The target is a CBM6 domain-containing protein from the Terrabacteria group.

Target sequence: MPVVSDFITILADTQQRTVESPNGLTITQGFDTGGRHSPGTAYISFMVRGLTSGDPNVFVNDTNVGNLFRNDGNWQTQTVTLAGSVLNNGNNVLRISSVPGDSFDVRSVICHFHQDV

Starting minibinder sequence: SKYPFEIISAIILPLIDNKGEPYEAVELVIKLDGEEKYYQVELRREGENEYKVVKGPENFPLPDSVSEEEIIEAAIEYLEENPDVEIIDPFQ

Predicted starting complex, target first:
Amino acid sequence: MPVVSDFITILADTQQRTVESPNGLTITQGFDTGGRHSPGTAYISFMVRGLTSGDPNVFVNDTNVGNLFRNDGNWQTQTVTLAGSVLNNGNNVLRISSVPGDSFDVRSVICHFHQDV
Amino acid sequence: SKYPFEIISAIILPLIDNKGEPYEAVELVIKLDGEEKYYQVELRREGENEYKVVKGPENFPLPDSVSEEEIIEAAIEYLEENPDVEIIDPFQ
């Protein structure tokens, strides 16, 4: 059964978001993967800067798919992998959860997945 | 206070599960008595004034010293006392 590689931008390079205390939850963003191929793997790439405390959890829908890692003041690409079945054939919600006291920047968030053709 | 912890903040999240079905979560930030750090606790709404603590090795951890029943009771009280809790819609 043929599949193709595809991607969708969740946050563009120009859509930087900053996490700041005290609430601990900062980034919640919808994205659409209509037509996604359920078997196999997908991944989400992030550009992350200044993550100095905590390891924020990343959720897609109601699944914890991993965490981001501490870094320094430089932009670093980080990825989480997820099963294609975690993605809906339609709307999803990405969340990046953090604990109070974190302050870091995120941009260029992209979901890479496969589409059925 | 009535509980061995204090709820510092809460937000309400209208979310979607892995079947594309809507559900509501409540994200709490709590501080345990005698501790310097904060904890994040998530509740999933199961009905009117009915909540379940989200648990699991990959979910938000609940400290062993905190009763799930107390967290749920405290959250219900907090939401009643704070009707202006922020709702963050991921699709707006």

All structures and binding changes described here were computed from modelled interfaces, not measured.

The first variant changed binder isoleucine 16 to proline and lysine 55 to aspartate. Predicted affinity decreased sharply. Ile16, in the first strand, had rested against target Asn91, while Lys55, in a loop, had no stable partner. The model could not place the variant reliably. Proline lacks an amide hydrogen and may have distorted the strand, although the two effects were not separated.

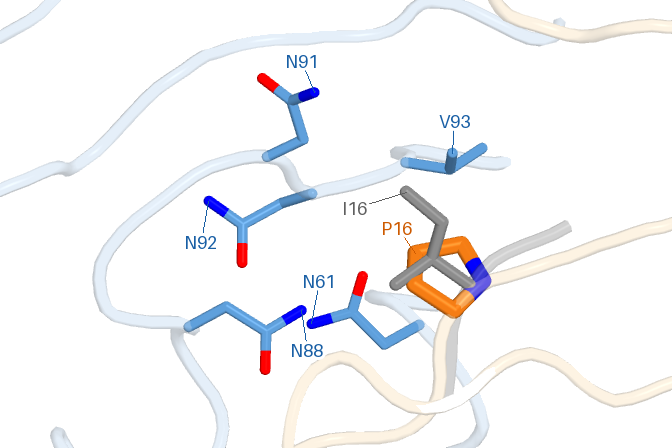
Isoleucine 16 to proline, with the old side chain in gray, the new in orange, and target residues including Asn91 and Val93 in blue. Each close-up shows one of several predicted models, with close polar atoms joined by dashes; the discussion ignores those that don't recur across predictions.

With the starting design still the reference, glutamate 42 to aspartate was paired with phenylalanine 91 to asparagine. The calculation disfavored the pair. In a shifted pose, Asp42 preserved the salt bridge to target Arg95 and met target Phe59. Binder Phe91 had covered target Gly30, Asn91, Asn92 and Val93, whereas its small polar replacement only grazed Thr28 and Gly30. Binder Asn18 also lost hydrogen bonds to target Asp62 and Thr63.

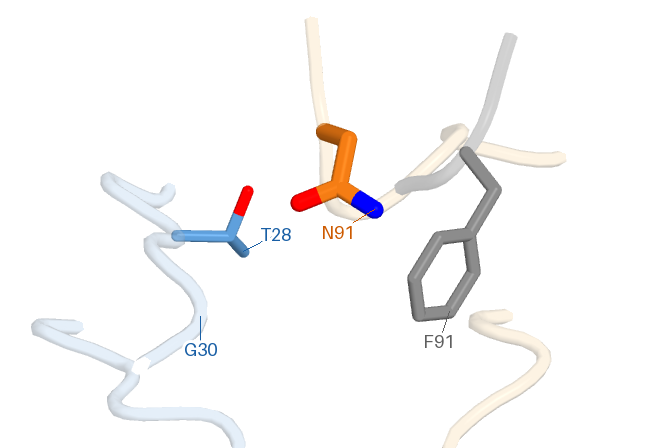
Phenylalanine 91 to asparagine near target Thr28 and Gly30, with the old binder overlaid on the new pose.

Aspartate 17 to proline, with tyrosine 38 to histidine, made binding far less likely by the model. Asp17 had lain against target Asp62, despite their like charges, and made a backbone hydrogen bond to target Asn88. That bond disappeared, as did one from binder Gly20 to the same residue. His38 scarcely reached target Pro100, where tyrosine had packed. Either loss could have contributed.

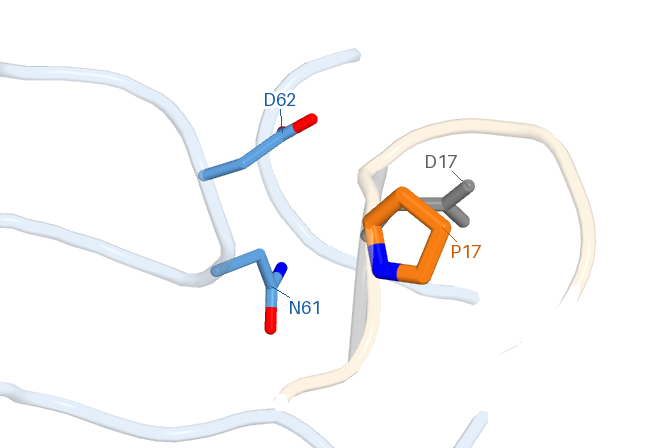
Aspartate 17 to proline beside target Asn61 and Asp62.

Changing leucine 15 to methionine and arginine 44 to leucine was strongly disfavored by the calculation. Leu15 had sat against target Val93 and Arg95, and Arg44 had formed a salt bridge with target Asp62. No dependable complex emerged, but leucine cannot supply that charge pair, and flexible methionine may have fitted less snugly than a branched side chain.

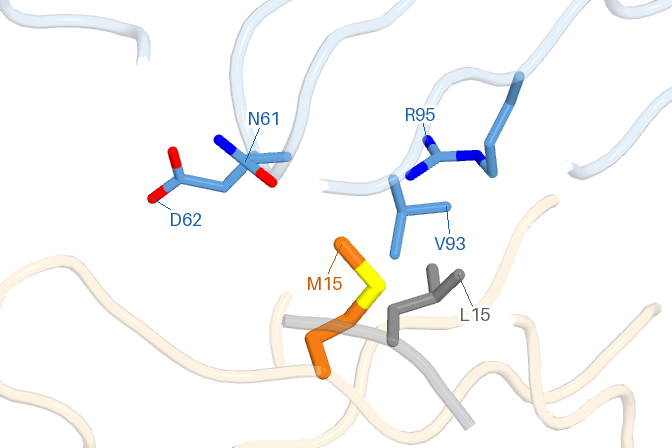
Leucine 15 to methionine near target Val93 and Arg95.

Glutamate 42 to aspartate was next combined with proline 90 to leucine, and predicted affinity fell steeply. In the reference, Glu42 paired with target Arg95, while Pro90 nestled against target Thr28, Gln29 and Val93 and hydrogen-bonded to Gly30, backbone to backbone. The variant's placement was uncertain. Proline's rigidity may have held this loop in shape for that bond.

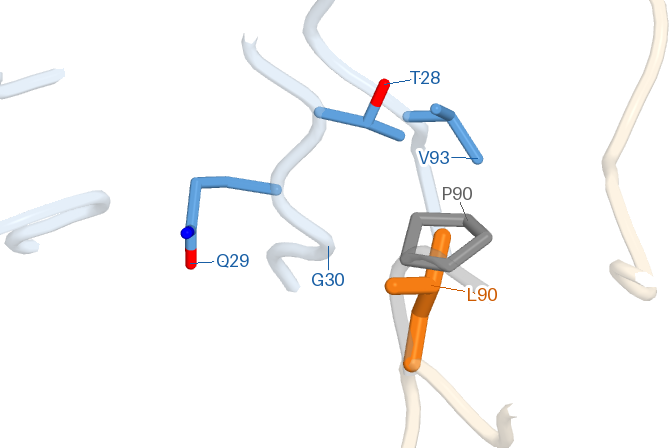
Proline 90 to leucine among target Thr28, Gln29, Gly30 and Val93.

A variant carrying leucine 15 to arginine and isoleucine 16 to glutamate was much less likely to bind, by the model. Both nonpolar side chains became charged, and no clear binding arrangement remained. Arginine plausibly met repulsion from target Arg95, while glutamate may have been a poor replacement for the packing against target Asn91.

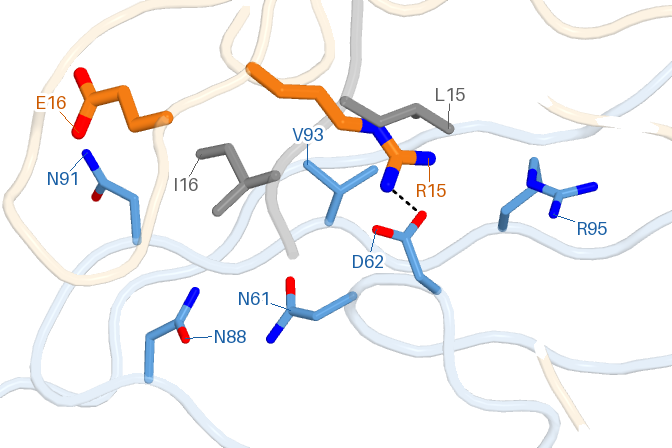
Leucine 15 to arginine and isoleucine 16 to glutamate near target Asn91, Val93 and Arg95.

When tyrosine 38 to histidine was joined with glutamate 42 to aspartate, predicted affinity decreased greatly. The original residues had met target Pro100 and Arg95, respectively, and the variant could not be positioned with confidence. Shortening both may have loosened the fit, but Asp42 had reached Arg95 in an earlier variant, so a broken salt bridge could not be assumed.

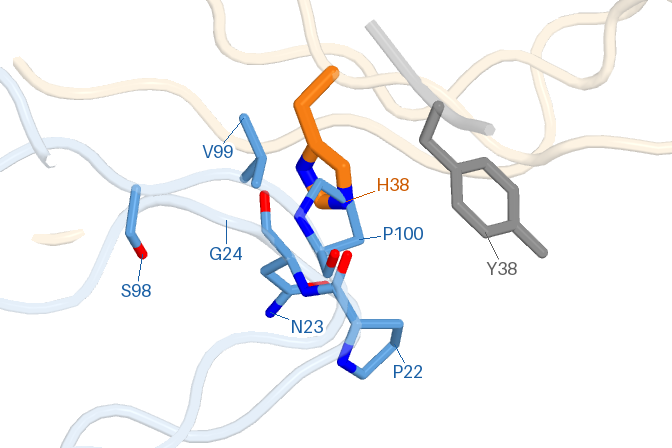
Tyrosine 38 to histidine near target Pro22 and Pro100, with the variant overlaid on the reference pose.

Serine 9 to glycine and isoleucine 16 to valine together lowered predicted affinity. Position 9 lost a faint contact with target Asn23, and Val16 leaned on target Asn92 instead of Asn91. Binder Gln40 gained a hydrogen bond to target Ser98, but binder Tyr38 left target Pro100. Reduced packing or a more flexible first strand could have been responsible.

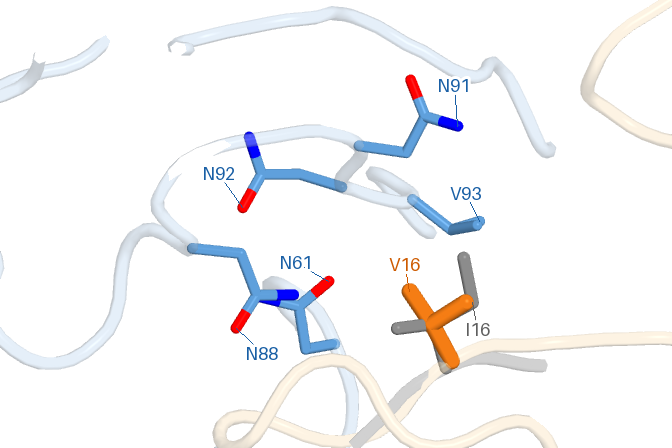
Isoleucine 16 to valine near target Asn91, Asn92 and Val93.

The combination of arginine 44 to proline and glutamate 58 to glutamine was heavily disfavored by the calculation. It yielded no trustworthy pose. Glu58 had no consistent contact in the reference, so suspicion fell on Pro44, which removed the charge paired with target Asp62 and may also have disturbed the third strand.

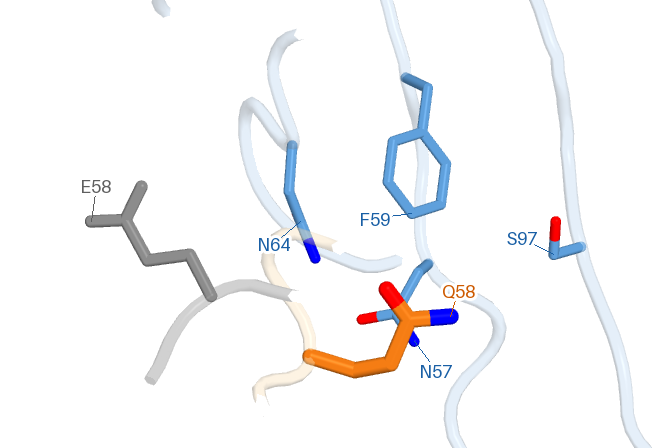
Glutamate 58 to glutamine near target Asn57, Phe59 and Ser97, with the variant overlaid on the reference pose.

With aspartate 17 to asparagine and phenylalanine 91 to leucine, the model judged binding less likely. Asn17 kept the contacts with target Asp62 and Asn88 while removing the like-charge pairing. Leu91, however, retained only target Val93 of the ring's four partners. New contacts elsewhere, including a hydrogen bond from binder Glu27 to target Ser97, apparently did not make up for the broad aromatic surface.

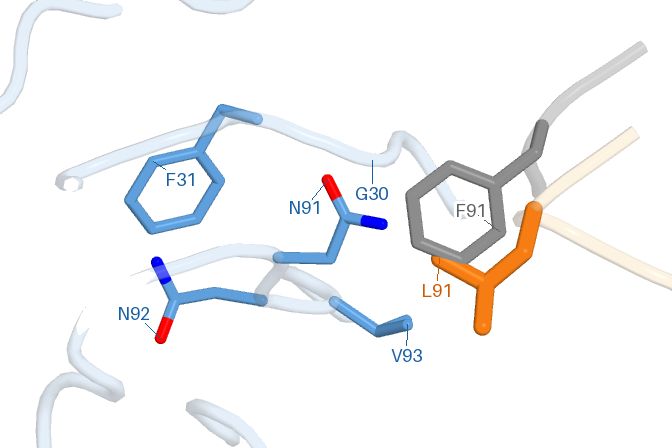
Phenylalanine 91 to leucine near target Gly30, Asn91, Asn92 and Val93.

Serine 9 to histidine, alongside proline 90 to tyrosine, brought a large decrease in predicted affinity. Ser9 had only brushed target Asn23, whereas Pro90 had fitted closely along target Thr28 to Gly30. As with leucine at position 90, the model found no convincing complex. This suggested a need for proline's compact ring, though neither replacement was tested alone.

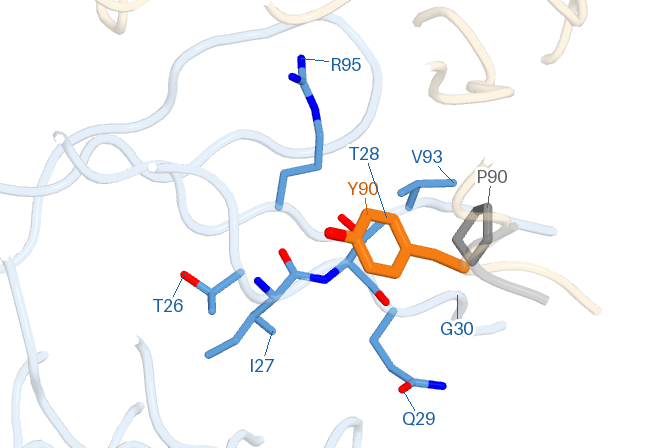
Proline 90 to tyrosine near target Thr28, Gln29 and Gly30, with the variant overlaid on the reference pose.

Proline 14 to aspartate was paired with lysine 55 to aspartate. Predicted affinity increased, and this variant became the reference. Position 14 had no lasting target contact before or after, and binder Asp55 only skimmed target Phe59, so direct contacts explained little. Binder Pro57 settled against target Ser97, while binder Tyr23, Tyr38 and Phe60 lost packing. Removing a proline may have relaxed the first strand.

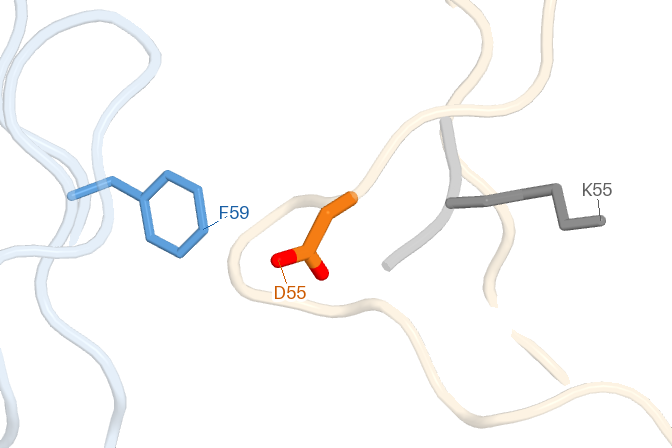
Lysine 55 to aspartate beside target Phe59, with the old binder overlaid on the new pose.

On this background, isoleucine 16 to proline with glutamate 58 to lysine was strongly disfavored by the calculation. In the new reference, Glu58 had hydrogen-bonded to target Thr26 and Ser98 and packed against Ser97; Lys58 made only a backbone hydrogen bond to target Asn57. Pro16 kept isoleucine's contact with target Val93 and added Asn92, so any cost of this proline more plausibly lay in strand geometry.

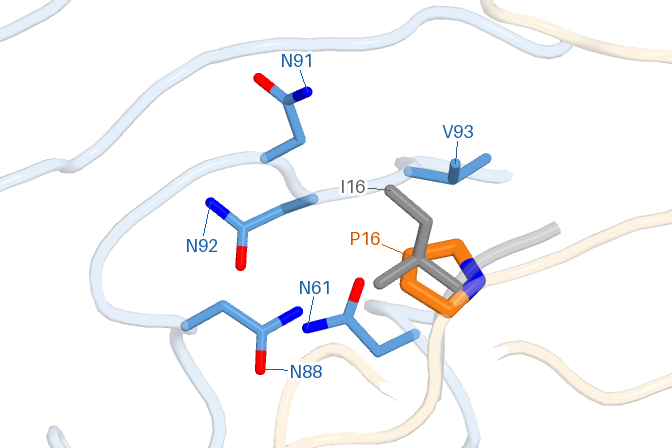
Isoleucine 16 to proline near target Asn91, Asn92 and Val93.

Glutamate 58 to lysine with phenylalanine 91 to asparagine left the design far less likely to bind, by the model. Lys58 traded glutamate's hydrogen bonds for glancing contacts with target Asn57 and Asn64. At position 91, packing against target Gly30, Asn91 and Val93 gave way to marginal contact, and binder Leu15 parted from target Arg95. The result again associated loss of the ring with weaker predicted binding.

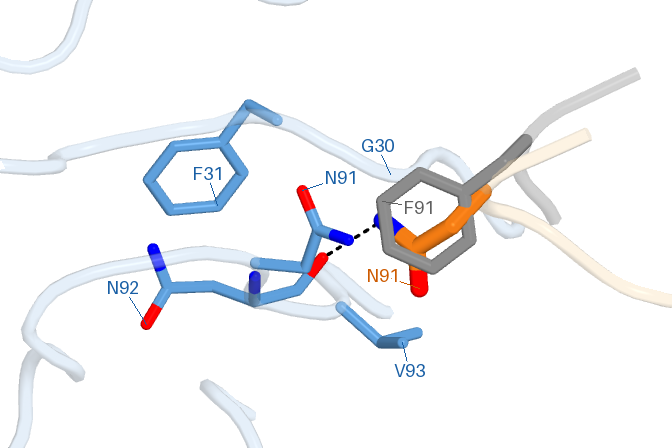
Phenylalanine 91 to asparagine near target Gly30, Asn91 and Val93.

Glutamate 58 to lysine was then combined with phenylalanine 60 to aspartate. The calculation favored this pair, and both substitutions passed into the reference. Lys58 replaced the bonds to target Thr26 and Ser98 with a backbone hydrogen bond to target Ser97, and binder Asn18 gained packing against target Val86. Neither residue at position 60 had a steady target partner. Aspartate may have suited an exposed loop better, or offset the charge change at 58. Lys58 was evidently tolerated here, which suggested that its earlier companions had contributed to those losses.

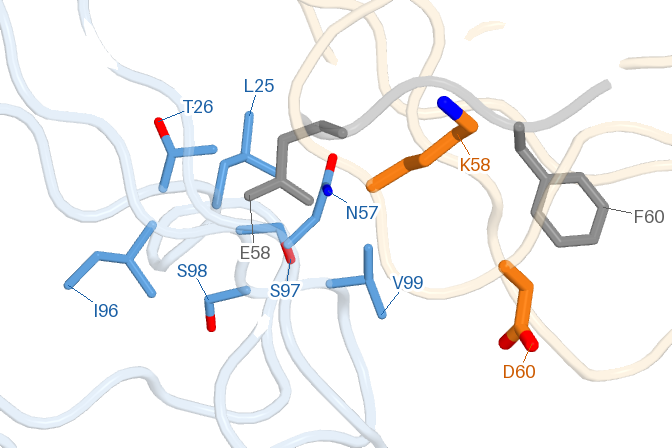
Glutamate 58 to lysine and phenylalanine 60 to aspartate near target Thr26, Ser97 and Ser98.

Leucine 13 to phenylalanine and asparagine 59 to tyrosine left predicted affinity essentially unchanged, and neither was kept. Phe13 rested on target Thr28, which leucine had hardly reached. Tyr59 retained contact with target Val99 and added Pro100, but gave up a hydrogen bond to the backbone of target Asp55. The extra packing may simply have balanced the lost bond.

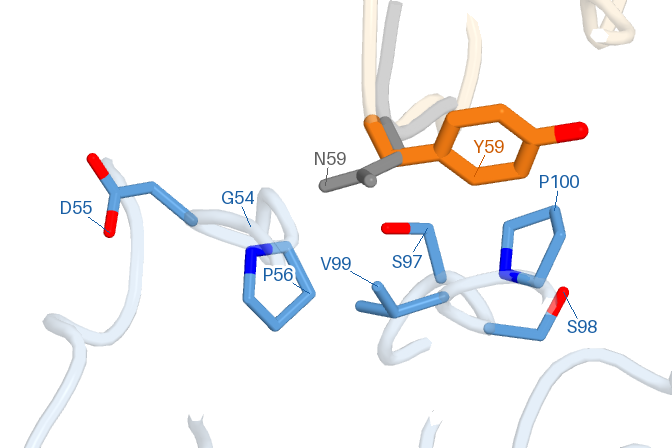
Asparagine 59 to tyrosine near target Asp55, Val99 and Pro100.

The best design overall carried proline 14 to aspartate, lysine 55 to aspartate, glutamate 58 to lysine and phenylalanine 60 to aspartate. Its interface was modelled with confidence, and its predicted affinity was far above that of the starting design.

Final sequence: SKYPFEIISAIILDLIDNKGEPYEAVELVIKLDGEEKYYQVELRREGENEYKVVDGPKNDPLPDSVSEEEIIEAAIEYLEENPDVEIIDPFQ

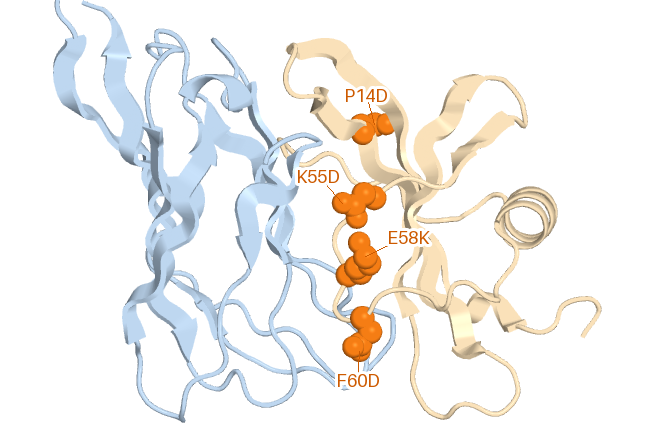
The whole final complex, with the target in pale blue, the binder in pale orange and the substituted side chains as orange spheres.

Against this target, the predictions favored branched nonpolar side chains at binder positions 15 and 16, with leucine on target Val93 and Arg95 and isoleucine on target Asn91. They also favored a rigid Pro90 and an aromatic Phe91 around target Gly30 and Val93. Polar support came from binder Glu42 and Arg44, paired with target Arg95 and Asp62, and from backbone hydrogen bonds linking binder positions 17 and 20 to target Asn88.

The predicted gains came from pairs of substitutions that left those residues intact, placing aspartates at 14, 55 and 60 and lysine at 58, with binder residues 55 to 59 lying along target Phe59, Ser97 and Val99. The calculation disfavored variants with new prolines in the strands, charges at 15 and 16, shorter side chains at 38 or 42, or replacements for Arg44, Pro90 or Phe91. Because every variant carried two substitutions, each preference at a single position remained an inference.